# An antibody Fv against a DUF3081 protein

A tyrosine sits in a target loop just beyond a pair of aspartates, putting an aromatic ring beside a patch of negative charge. The target is a DUF3081 domain-containing protein from Alteromonadales, and the binder is an antibody Fv.

Target sequence: MKNEIDIHRALKVFNKVTQYGEKRALEDGHHGHDYWLCGISAQTDHDGYTITLADAQVSLTVFFHNKYQFDYPTNDALDNFLRRFSDVENYQAA

Starting design: VH: EVQLVESGAEVKKPGSSVKVSCKASGDISNLFIMSWVRQAPGQGLEWMGGILLIRDSKNYAQKFQGRVTITADESTSTAYMELSSLRSEDTAVYYCARIPTLLLYLLLDDSSSHVWGQGTTVTVSS VL: QSALTQPASVSGSLGQSVTISCTGSSSFIKQAIGFSWYQQHPGKAPNLMIYDGNRPSGVSNRFSGSKSGNTASLTISGLQAEDEADYYCSSRTRKSIQVFGGGTKLTVL

Co-folded model of the target and the binder:
Amino acid sequence: MKNEIDIHRALKVFNKVTQYGEKRALEDGHHGHDYWLCGISAQTDHDGYTITLADAQVSLTVFFHNKYQFDYPTNDALDNFLRRFSDVENYQAA
Amino acid sequence: EVQLVESGAEVKKPGSSVKVSCKASGDISNLFIMSWVRQAPGQGLEWMGGILLIRDSKNYAQKFQGRVTITADESTSTAYMELSSLRSEDTAVYYCARIPTLLLYLLLDDSSSHVWGQGTTVTVSS
Amino acid sequence: QSALTQPASVSGSLGQSVTISCTGSSSFIKQAIGFSWYQQHPGKAPNLMIYDGNRPSGVSNRFSGSKSGNTASLTISGLQAEDEADYYCSSRTRKSIQVFGGGTKLTVL
């Protein structure tokens, strides 16, 4: 299914974004940041029990106990997210 | 793979502070917690606090709240623990540890996921 | 002052099995996320033996962990002399607060 994802794949993408991506300040200005690579942002909650991978329209949240949730407005938005997801998977650091 | 190297032993006077460093030999993954645990002579393990680097999220044991500060410097892959207002009861071996978050338990079949430093002896005496 | 209670000592004979218990208060168990077991030889840093019921690679299959109700258990089968050590149970809460039990000294007879 289009909105079905392998949790291990999501974790590998998360690791690439946080390892090779640009560290960016979050909107609150003083604390917290996300990472940005190939159009995908990566962040976690304050305790590290969930992660979020997102672009401008779509978010993928991964919870512990191997659960996840996609939030997307349209199938076209999801298609664009999955393309960016694959771009991260294919990213090779210089 | 990852090894944690702690700073050398310290001898301190009561009322002073100590800052122990913990340098990772490899990359500190953002989904790990850098944790500090101490052990007084002949006593058990006592958790002091930890820091989740991706969020700069710090949590301290209530016993140490107000006296302990845990920080990290990503550019040098080094975590720090500073304990202030030292007392003789603070004489202990101070360990740093890299502890996975629960999300990383899917990757924990690698024994290198939990890594401990060798310990730093801090002696508080006259 | 630990929310996790372990016996101070246990003993077992070479080749036999021993179980070390770790009991949490009812209020703590509601907050706890998994249990871990550490082995510590004198003068050494602790070693992880069991993480949330799973055995890390490189740890002998003689070590196993289980949980029933508010009690976690570490079982060591086929006791060997090098198993003589201190053993600590540990657990974490959602706020990444970690707690250790008081430790159990294992004597191999």
């Amino acid at each position: 299914m289009k909105n079905e994802i392998d949790i291990h794949r999501a974790l590998k993408v998360f690791n690439k974004v946080t390892q090779y991506g640009e560290k960016r300040a979050l909107e609150d200005g003083h604390h917290g940041h996300d990472y940005w690579l190939c159009g995908i942002s990566a962040q976690t909650d304050h305790d590290g029990y969930t992660i979020t991978l997102a672009d401008a329209q779509v978010s993928l949240t991964v919870f512990f106990h191997n659960k996840y949730q996609f939030d997307y407005p349209t199938n076209d938005a999801l298609d664009n997210f999955l393309r960016r997801f694959s771009d991260v998977e294919n990213y090779q650091a210089a | 793979e990852v090894q944690l190297v702690e700073s050398g032993a310290e001898v301190k006077k009561p009322g002073s502070s100590v800052k122990v460093s913990c340098k990772a030999s490899g990359d500190i993954s953002n989904l790990f917690i850098m944790s500090w645990v101490r052990q007084a002579p002949g006593q058990g393990l006592e958790w002091m606090g930890g820091i989740l680097l991706i969020r700069d999220s710090k949590n301290y044991a209530q016993k140490f709240q107000g006296r302990v500060t845990i920080t990290a410097d990503e550019s040098t892959s080094t975590a720090y623990m500073e304990l202030s207002s030292l007392r003789s009861e603070d004489t202990a071996v101070y360990y740093c540890a890299r502890i996975p978050t629960l999300l990383l338990y899917l990757l924990l079949d690698d024994s290198s996921s939990h890594v401990w430093g060798q310990g730093t002896t801090v002696t508080v005496s006259s | 002052q630990s929310a996790l209670t372990q016996p101070a000592s246990v003993s077992g004979s070479l080749g036999q099995s021993v179980t070390i218990s770790c009991t949490g208060s009812s209020s703590f168990i509601k907050q706890a996320i998994g249990f871990s077991w550490y082995q510590q030889h004198p003068g050494k840093a602790p070693n992880l033996m069991i993480y949330d019921g799973n055995r890390p690679s490189g740890v002998s299959n003689r070590f196993s962990g289980s949980k029933s109700g508010n009690t976690a258990s570490l079982t060591i089968s086929g006791l060997q002399a090098e198993d003589e050590a201190d053993y600590y149970c540990s657990s974490r809460t959602r706020k990444s607060i970690q707690v250790f039990g008081g430790g159990t000294k294992l004597t191999v007879l």

All structures and effects on binding here are computed predictions, and none is measured. Numbering is sequential along each chain rather than by an antibody scheme. Binder residues carry VH or VL, and unprefixed residues belong to the target. Each trial mutates the template, the best design so far.

At the start, VH Leu103 lies against Tyr49, Thr50 and Ile51. VH Ile54 touches Phe14, Tyr35 and Thr44, while VH Arg55 runs along Thr44 and Asp45.

## The loops around Asp47 and Tyr49

Trial 1. With VH Ser29Arg + Leu52Arg + Leu103Ala, predicted association with the target seems to deteriorate. In the template, VH Ser29 grazes Asn15, VH Leu52 rests on Asp47, and VH Leu103 covers Tyr49 to Ile51. The variant cannot be placed reliably on the target, so its contacts are unknown and no single mutation can be blamed.

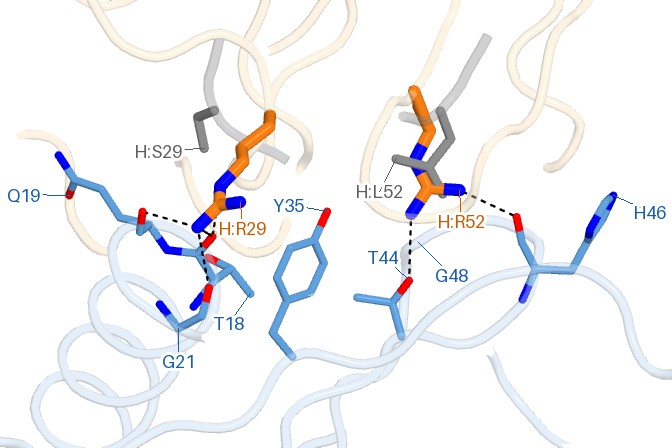
VH Leu52Arg + Ser29Arg near Thr18, Gln19, Thr44 and His46, with old side chains gray, new ones orange and target residues blue. In every panel, a dashed line is a polar contact in that particular model; a bond that most other predictions lack is treated as absent in the text.

Trial 2. VH Met34Ile + VL Gly34Tyr + VL Ser96Leu is predicted to favor complex formation. VL Tyr34 reaches Phe64, where glycine makes no steady contact, and VL Leu96 settles against Asp47, which serine only brushes. VH position 34 stays off the target. Elsewhere, VL Arg94 gains a salt bridge to Asp47 and VH Leu103 reaches Val62 and Phe64, although VH Asn30 loses its hydrogen bond to Tyr35. Wider packing and charge pairing may explain the gain. All three mutations enter the template.

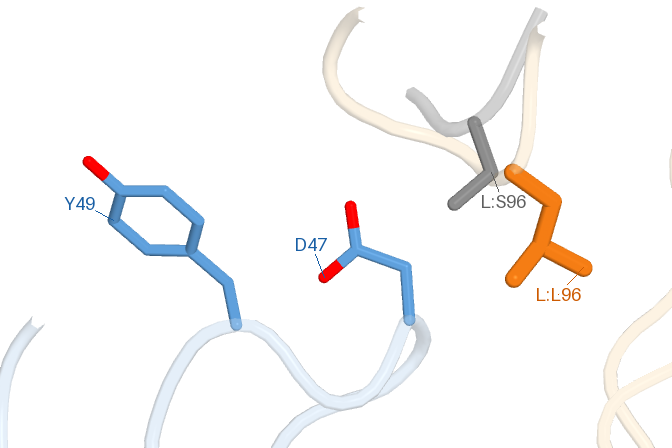
VL Ser96Leu beside Asp47 and Tyr49.

## The helix face at Phe14 and Asn15

Trial 3. The binder bearing VH Leu31Asn outperforms the template in the prediction. Asparagine keeps leucine's contact with Phe14 and adds a hydrogen bond to Asn15, so a small amide appears to suit this partly polar surface. VH Asp27 also gains a hydrogen bond to Tyr20, and the VH Leu106 backbone gains one to His8. The mutation is carried forward.

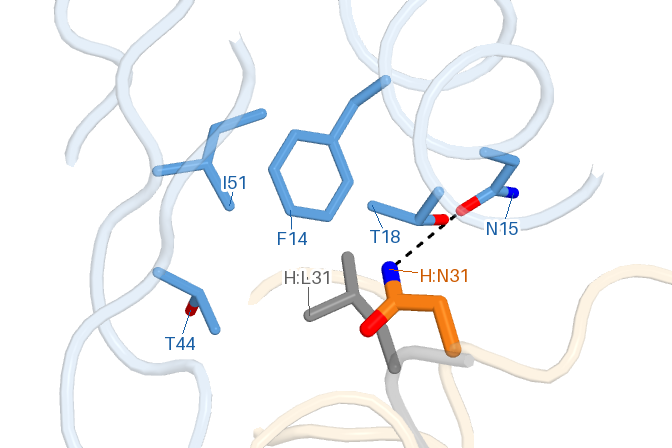
VH Leu31Asn with Phe14, Asn15 and Thr18.

## CDR-H3 and CDR-L3

Trial 4. Once VH Ser29Gln + Leu102Lys + Leu103Phe is made, the binder is expected to grip the target more loosely than the template does. VH Gln29 gives up serine's packing on Asn15 and only skims Gln19. VH Lys102 keeps Phe64 but loses Tyr49. VH Phe103 spreads onto Tyr49, Phe63 and Phe64, yet lacks leucine's backbone hydrogen bond with Gly48. The broader aromatic contact apparently cannot offset the losses, which include the bond from VH Asp27 to Tyr20.

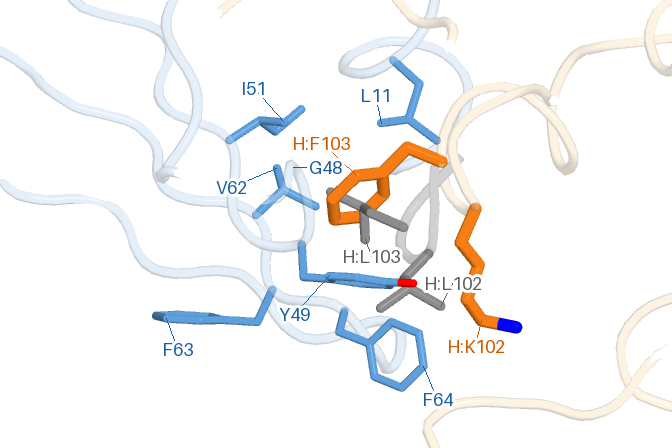
VH Leu103Phe + Leu102Lys among Leu11, Tyr49, Ile51 and Phe64.

Trial 5. In silico, the VL Thr93Ala variant's affinity improves over the template. Neither side chain touches the target steadily, and the new hydrogen bond, from the VH Asp27 backbone to Gln19, involves the other chain. Local contacts do not explain the gain. VL Ala93 joins the template.

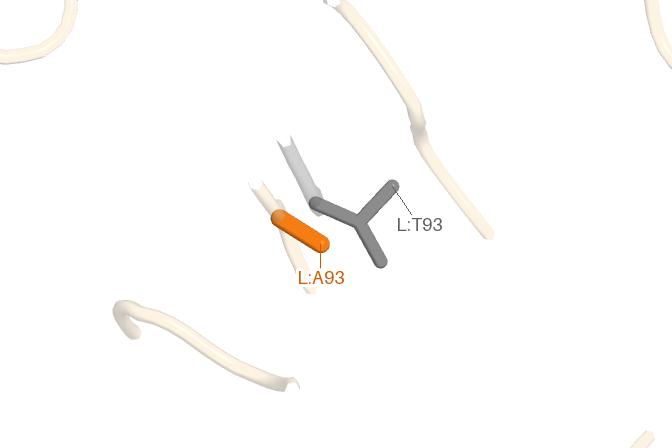
VL Thr93Ala, with no target residue near enough to draw.

Trial 6. With VH Leu103His, modelled association seems to weaken. Leucine now fills a largely hydrophobic patch formed by Leu11, Tyr49 to Ile51, and Val62 to Phe64. Histidine keeps much of this and hydrogen-bonds to the Tyr49 backbone, but stops packing against Tyr49 and Thr50. A polar ring is probably costlier to bury here. In CDR-H1, new bonds to Thr18 and Tyr35 accompany the loss of those made by VH Asp27.

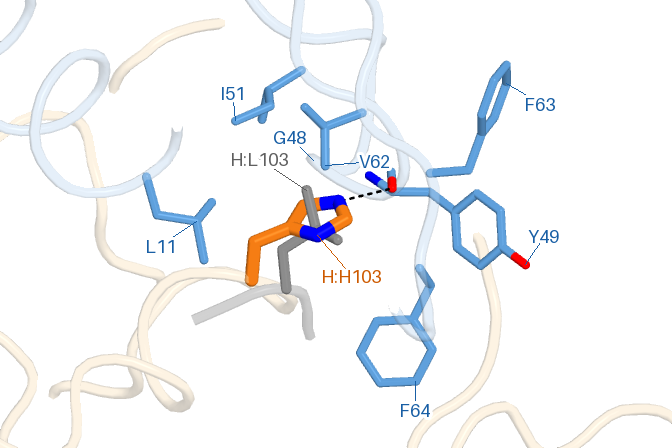
VH Leu103His among Leu11, Tyr49, Ile51, Val62 and Phe64.

## The VH loops from Thr18 to Ile51

Trial 7. VH Asn30Arg + Arg55Tyr + Ile99Val is predicted to strongly disfavor complex formation. VH Arg30 reaches Tyr35 and the Thr18 backbone, where asparagine has no steady contact. VH Tyr55 covers Thr44 to His46 as arginine does, and VH position 99 remains off the target. However, VH Asp27 loses its backbone bond to Gln19 and its bond to Tyr20, and VH Ser29 leaves Asn15. These CDR-H1 contacts with the helix may matter more than those gained.

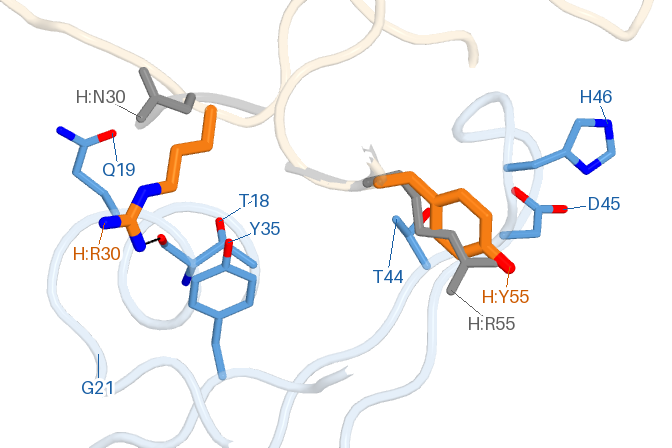
VH Arg55Tyr + Asn30Arg with Thr18, Tyr35, Thr44, Asp45 and His46.

Trial 8. The binder bearing VH Arg55Tyr + VH Leu103Ala + VL Gln31Glu is computed to underperform the template. VH Ala103 retains Thr50 and Ile51 and makes a backbone bond with Gly48, but seems too short for the rest of the hydrophobic patch. VH Tyr55 keeps arginine's packing partners, and VL position 31 has no steady contact in either form. The same CDR-H1 helix contacts disappear, so the cost may be shared.

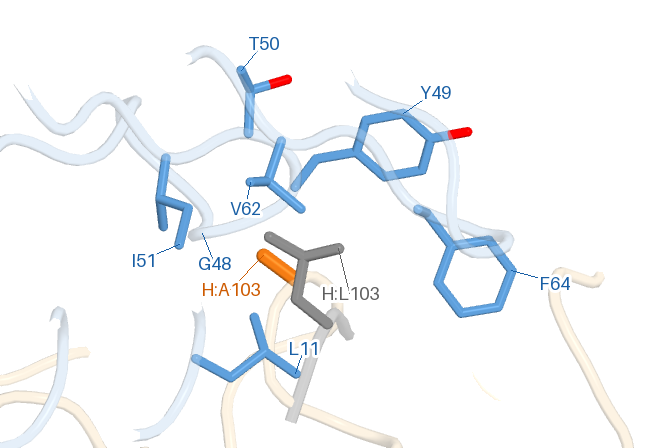
VH Leu103Ala with Leu11, Gly48, Thr50, Ile51 and Phe64.

Trial 9. Once VH Asp27Val + Asn31Tyr + Leu107Ala is made, the expected grip is far looser than the template's. VH Val27 loses the bonds to Gln19 and Tyr20. VH Tyr31 keeps Phe14 and extends to Thr44, Gly48 and Ile51, but forfeits the Asn15 bond. VH Ala107 still touches Leu11 but lacks leucine's packing on His8 and Lys12. Each mutation removes something from the helix, a plausible source of the decline.

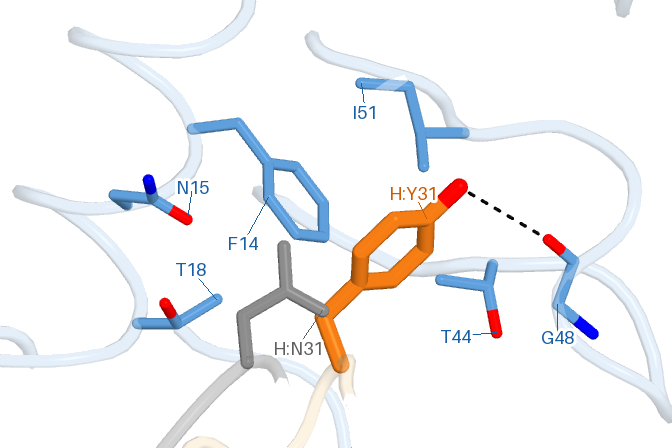
VH Asn31Tyr among Phe14, Asn15, Thr44, Gly48 and Ile51.

Trial 10. In silico, the VH Arg55Tyr variant's affinity declines sharply relative to the template. Tyrosine preserves packing on Thr44 to His46, adds His31 and hydrogen-bonds to the Thr44 backbone, yet the CDR-H1 helix contacts go again. Removing a positive charge near Asp45 may contribute, although the template shows no salt bridge from this arginine. The mutation alone does more damage than the combination in trial 8, so effects do not appear simply additive.

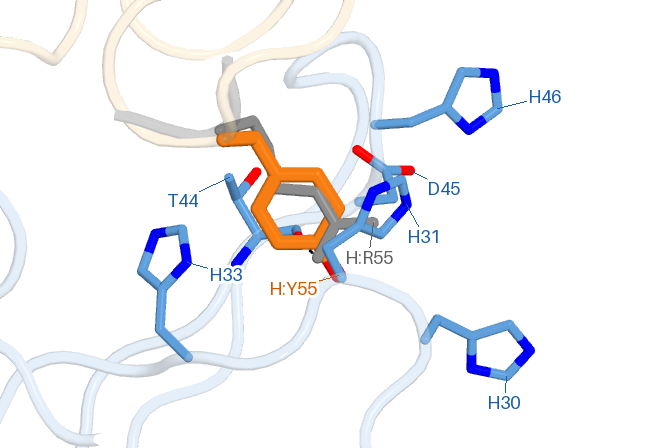
VH Arg55Tyr beside the target's His31, Thr44, Asp45 and His46.

Trial 11. With VH Asn30Arg alone, predicted association seems to deteriorate. Unlike asparagine, arginine lies against Tyr35 and bonds to the backbones of Thr18 and Gly21. Meanwhile, VH Asp27 and VH Ser29 lose helix contacts, suggesting that accommodating the long side chain disturbs its own loop.

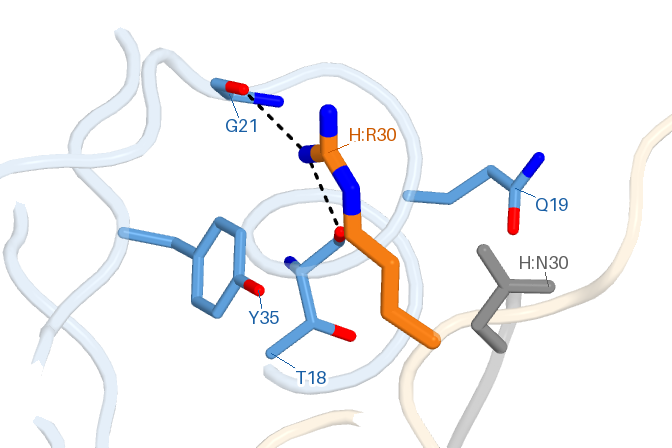
VH Asn30Arg with Thr18, Gln19, Gly21 and Tyr35.

Trial 12. VH Ile28Thr + Arg55Tyr + Leu104Lys likely disfavors complex formation, by a large computed margin. VH Thr28 loses a glancing contact with Gln19, while VH Tyr55 stays on Thr44 to His46. VH Lys104 abandons leucine's partner Leu11 and only grazes Asn66, as might be expected of a charge leaving a nonpolar surface. The binder shifts, bringing VH Leu102 and VH Tyr105 onto Leu11, and the CDR-H1 helix contacts are lost.

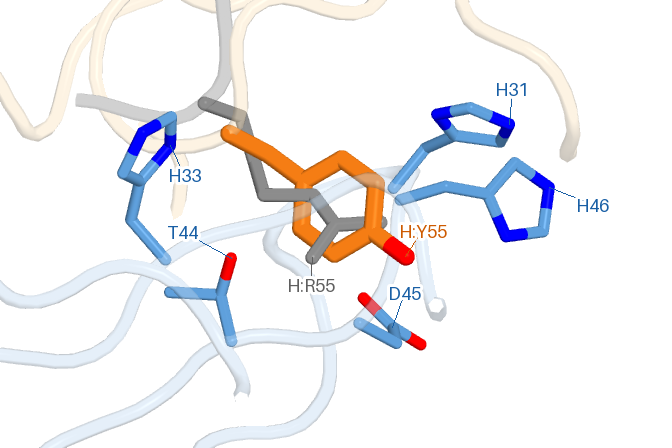
VH Arg55Tyr with the target's His31, His33, Thr44, Asp45 and His46.

## VL against the acidic loop

Trial 13. The binder bearing VH Ser111His + VL Ile33Trp + VL Arg94Lys falls far below the template in the prediction. VH His111 loses serine's hydrogen bond to Asn15, and VL Trp33 trades Phe64 for Asp47 and Tyr49. VL Arg94 forms salt bridges with Asp45 and Asp47 and leans on Tyr49, whereas lysine scarcely reaches Asp47. Arginine's length and broad guanidinium group may matter beyond its charge, though this trial does not isolate them.

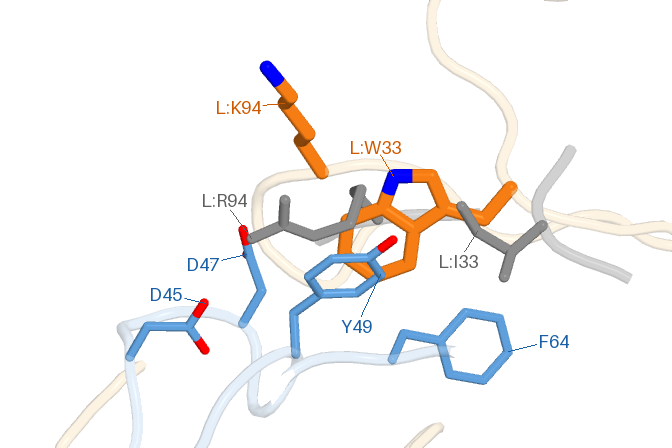
VL Arg94Lys + Ile33Trp with Asp45, Asp47, Tyr49 and Phe64.

Trial 14. Once VH Leu102Tyr + VL Ile33Trp + VL Arg94Tyr is made, the binder is predicted to hold the target much more loosely. VH Tyr102 keeps leucine's partners, Tyr49 and Phe64, and VL Trp33 adds Tyr49 to its Phe64 contact. VL Tyr94 retains Tyr49 but cannot form salt bridges, and VH Asp27 loses its hydrogen bonds. Extra aromatic surface seems a poor exchange for these polar interactions.

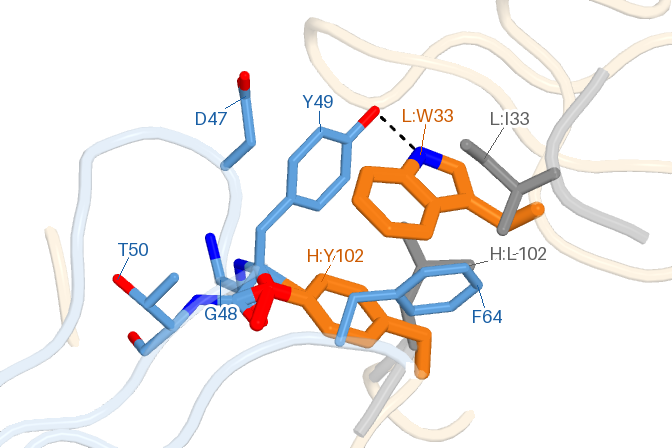
VH Leu102Tyr + VL Ile33Trp around Asp47, Tyr49 and Phe64.

## Across the helix and neighboring loops

Trial 15. In silico, the affinity of VH Asp27Ser + Ile54Phe + Leu104His drops far below the template's. VH Ser27 no longer holds Gln19 or Tyr20, and VH His104 leaves Leu11. VH Phe54 keeps isoleucine's packing and adds Gln43, but its backbone bonds to His33 and Tyr35 vanish, perhaps because the ring displaces the loop. Any of these losses could contribute.

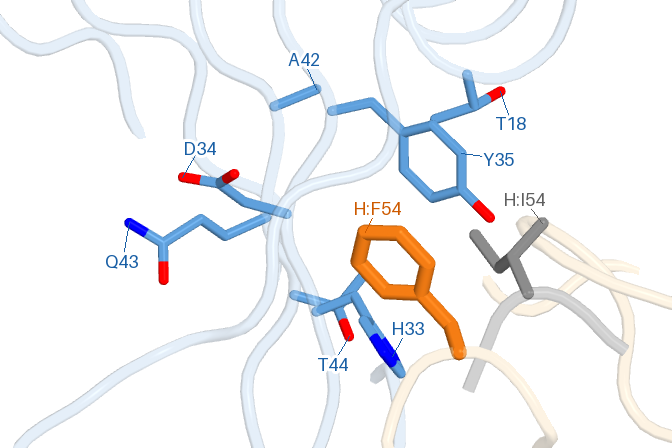
VH Ile54Phe among Thr18, His33, Tyr35, Gln43 and Thr44.

Trial 16. With VH Asn31Leu + VH Leu106Glu + VL Leu96Gly, modelled association seems to deteriorate greatly. VH Leu31 keeps Phe14 but loses the Asn15 bond, reversing trial 3, and the VH Asp27 bonds also go. VH Glu106 exchanges Leu11 packing for hydrogen bonds to the His65 and Asn66 backbones. VL Gly96 replaces packing on Asp47 with a backbone bond. The new polar contacts apparently fail to compensate.

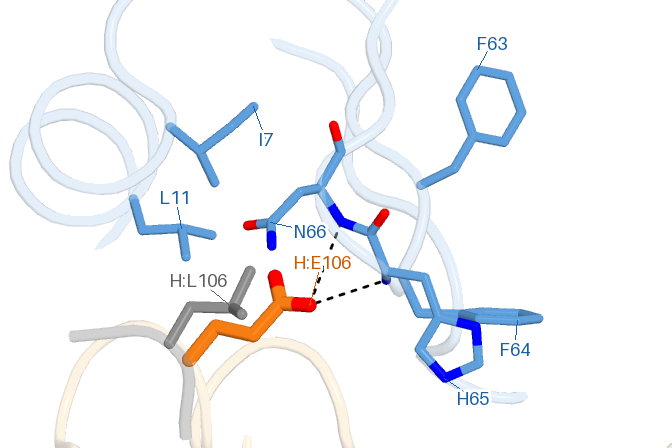
VH Leu106Glu near Leu11, Phe64, His65 and Asn66.

Trial 17. VL Lys95Gly is predicted to disfavor complex formation. Both residues bond to Asp47 through the backbone, so local contacts do not explain the result. Glycine may make the loop more flexible, but the modelled losses are again the helix contacts of VH Asp27 and VH Ser29.

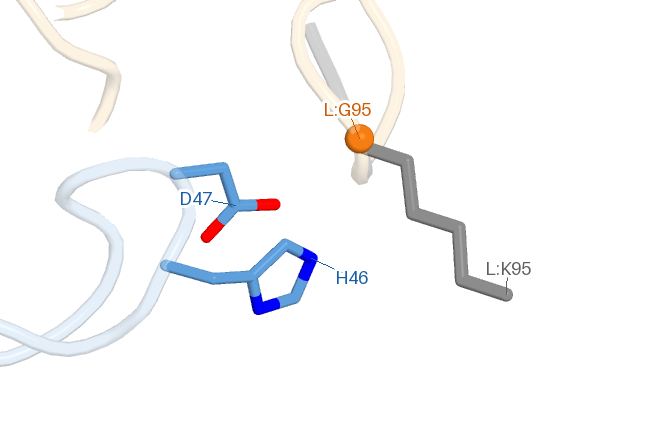
VL Lys95Gly beside His46 and Asp47.

## The whole interface

The best design is the template from trial 5, predicted to be far better than the start. It carries VH Leu31Asn + Met34Ile and VL Gly34Tyr + Thr93Ala + Ser96Leu.

Final design: VH: EVQLVESGAEVKKPGSSVKVSCKASGDISNNFIISWVRQAPGQGLEWMGGILLIRDSKNYAQKFQGRVTITADESTSTAYMELSSLRSEDTAVYYCARIPTLLLYLLLDDSSSHVWGQGTTVTVSS VL: QSALTQPASVSGSLGQSVTISCTGSSSFIKQAIYFSWYQQHPGKAPNLMIYDGNRPSGVSNRFSGSKSGNTASLTISGLQAEDEADYYCSSRARKLIQVFGGGTKLTVL

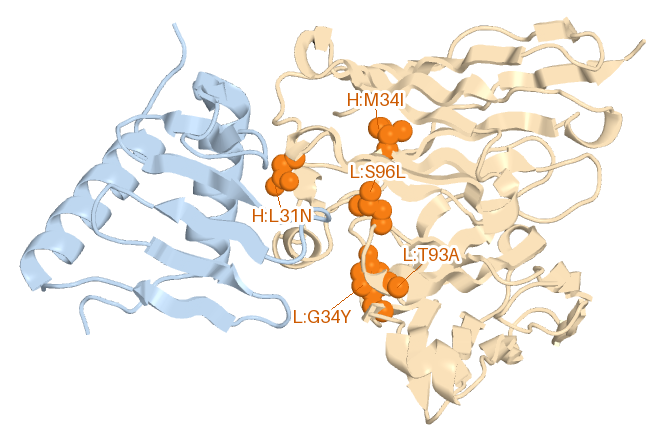
The final complex, with the target pale blue, the binder pale orange and side chains that differ from the start as orange spheres.

The predictions favor small polar side chains along the target's Asn15 to Tyr20: VH Asp27, VH Ser29, VH Asn31 and VH Ser111, with the asparagine supported by an isolated mutation. They favor aliphatic bulk at VH Leu103, in the patch around Leu11, Ile51 and Phe64. Leucines at VH 102, 104, 106 and 107 extend that packing, and VH Ile54 covers Phe14 and Tyr35, though these positions are tested only in combinations. At the acidic loop, the favored arrangement has arginines at VH 55 and VL 94, with VL Leu96 against Asp47.

The predictions argue against histidine at VH 103, tyrosine at VH 55, arginine at VH 30 and glycine at VL 95, each unfavorable alone. Less directly, they discourage shrinking or charging the CDR-H3 leucines. Added local contacts repeatedly coincide with lost CDR-H1 contacts on the helix, so the favored design keeps that polar edge, the hydrophobic patch and the acidic loop engaged together.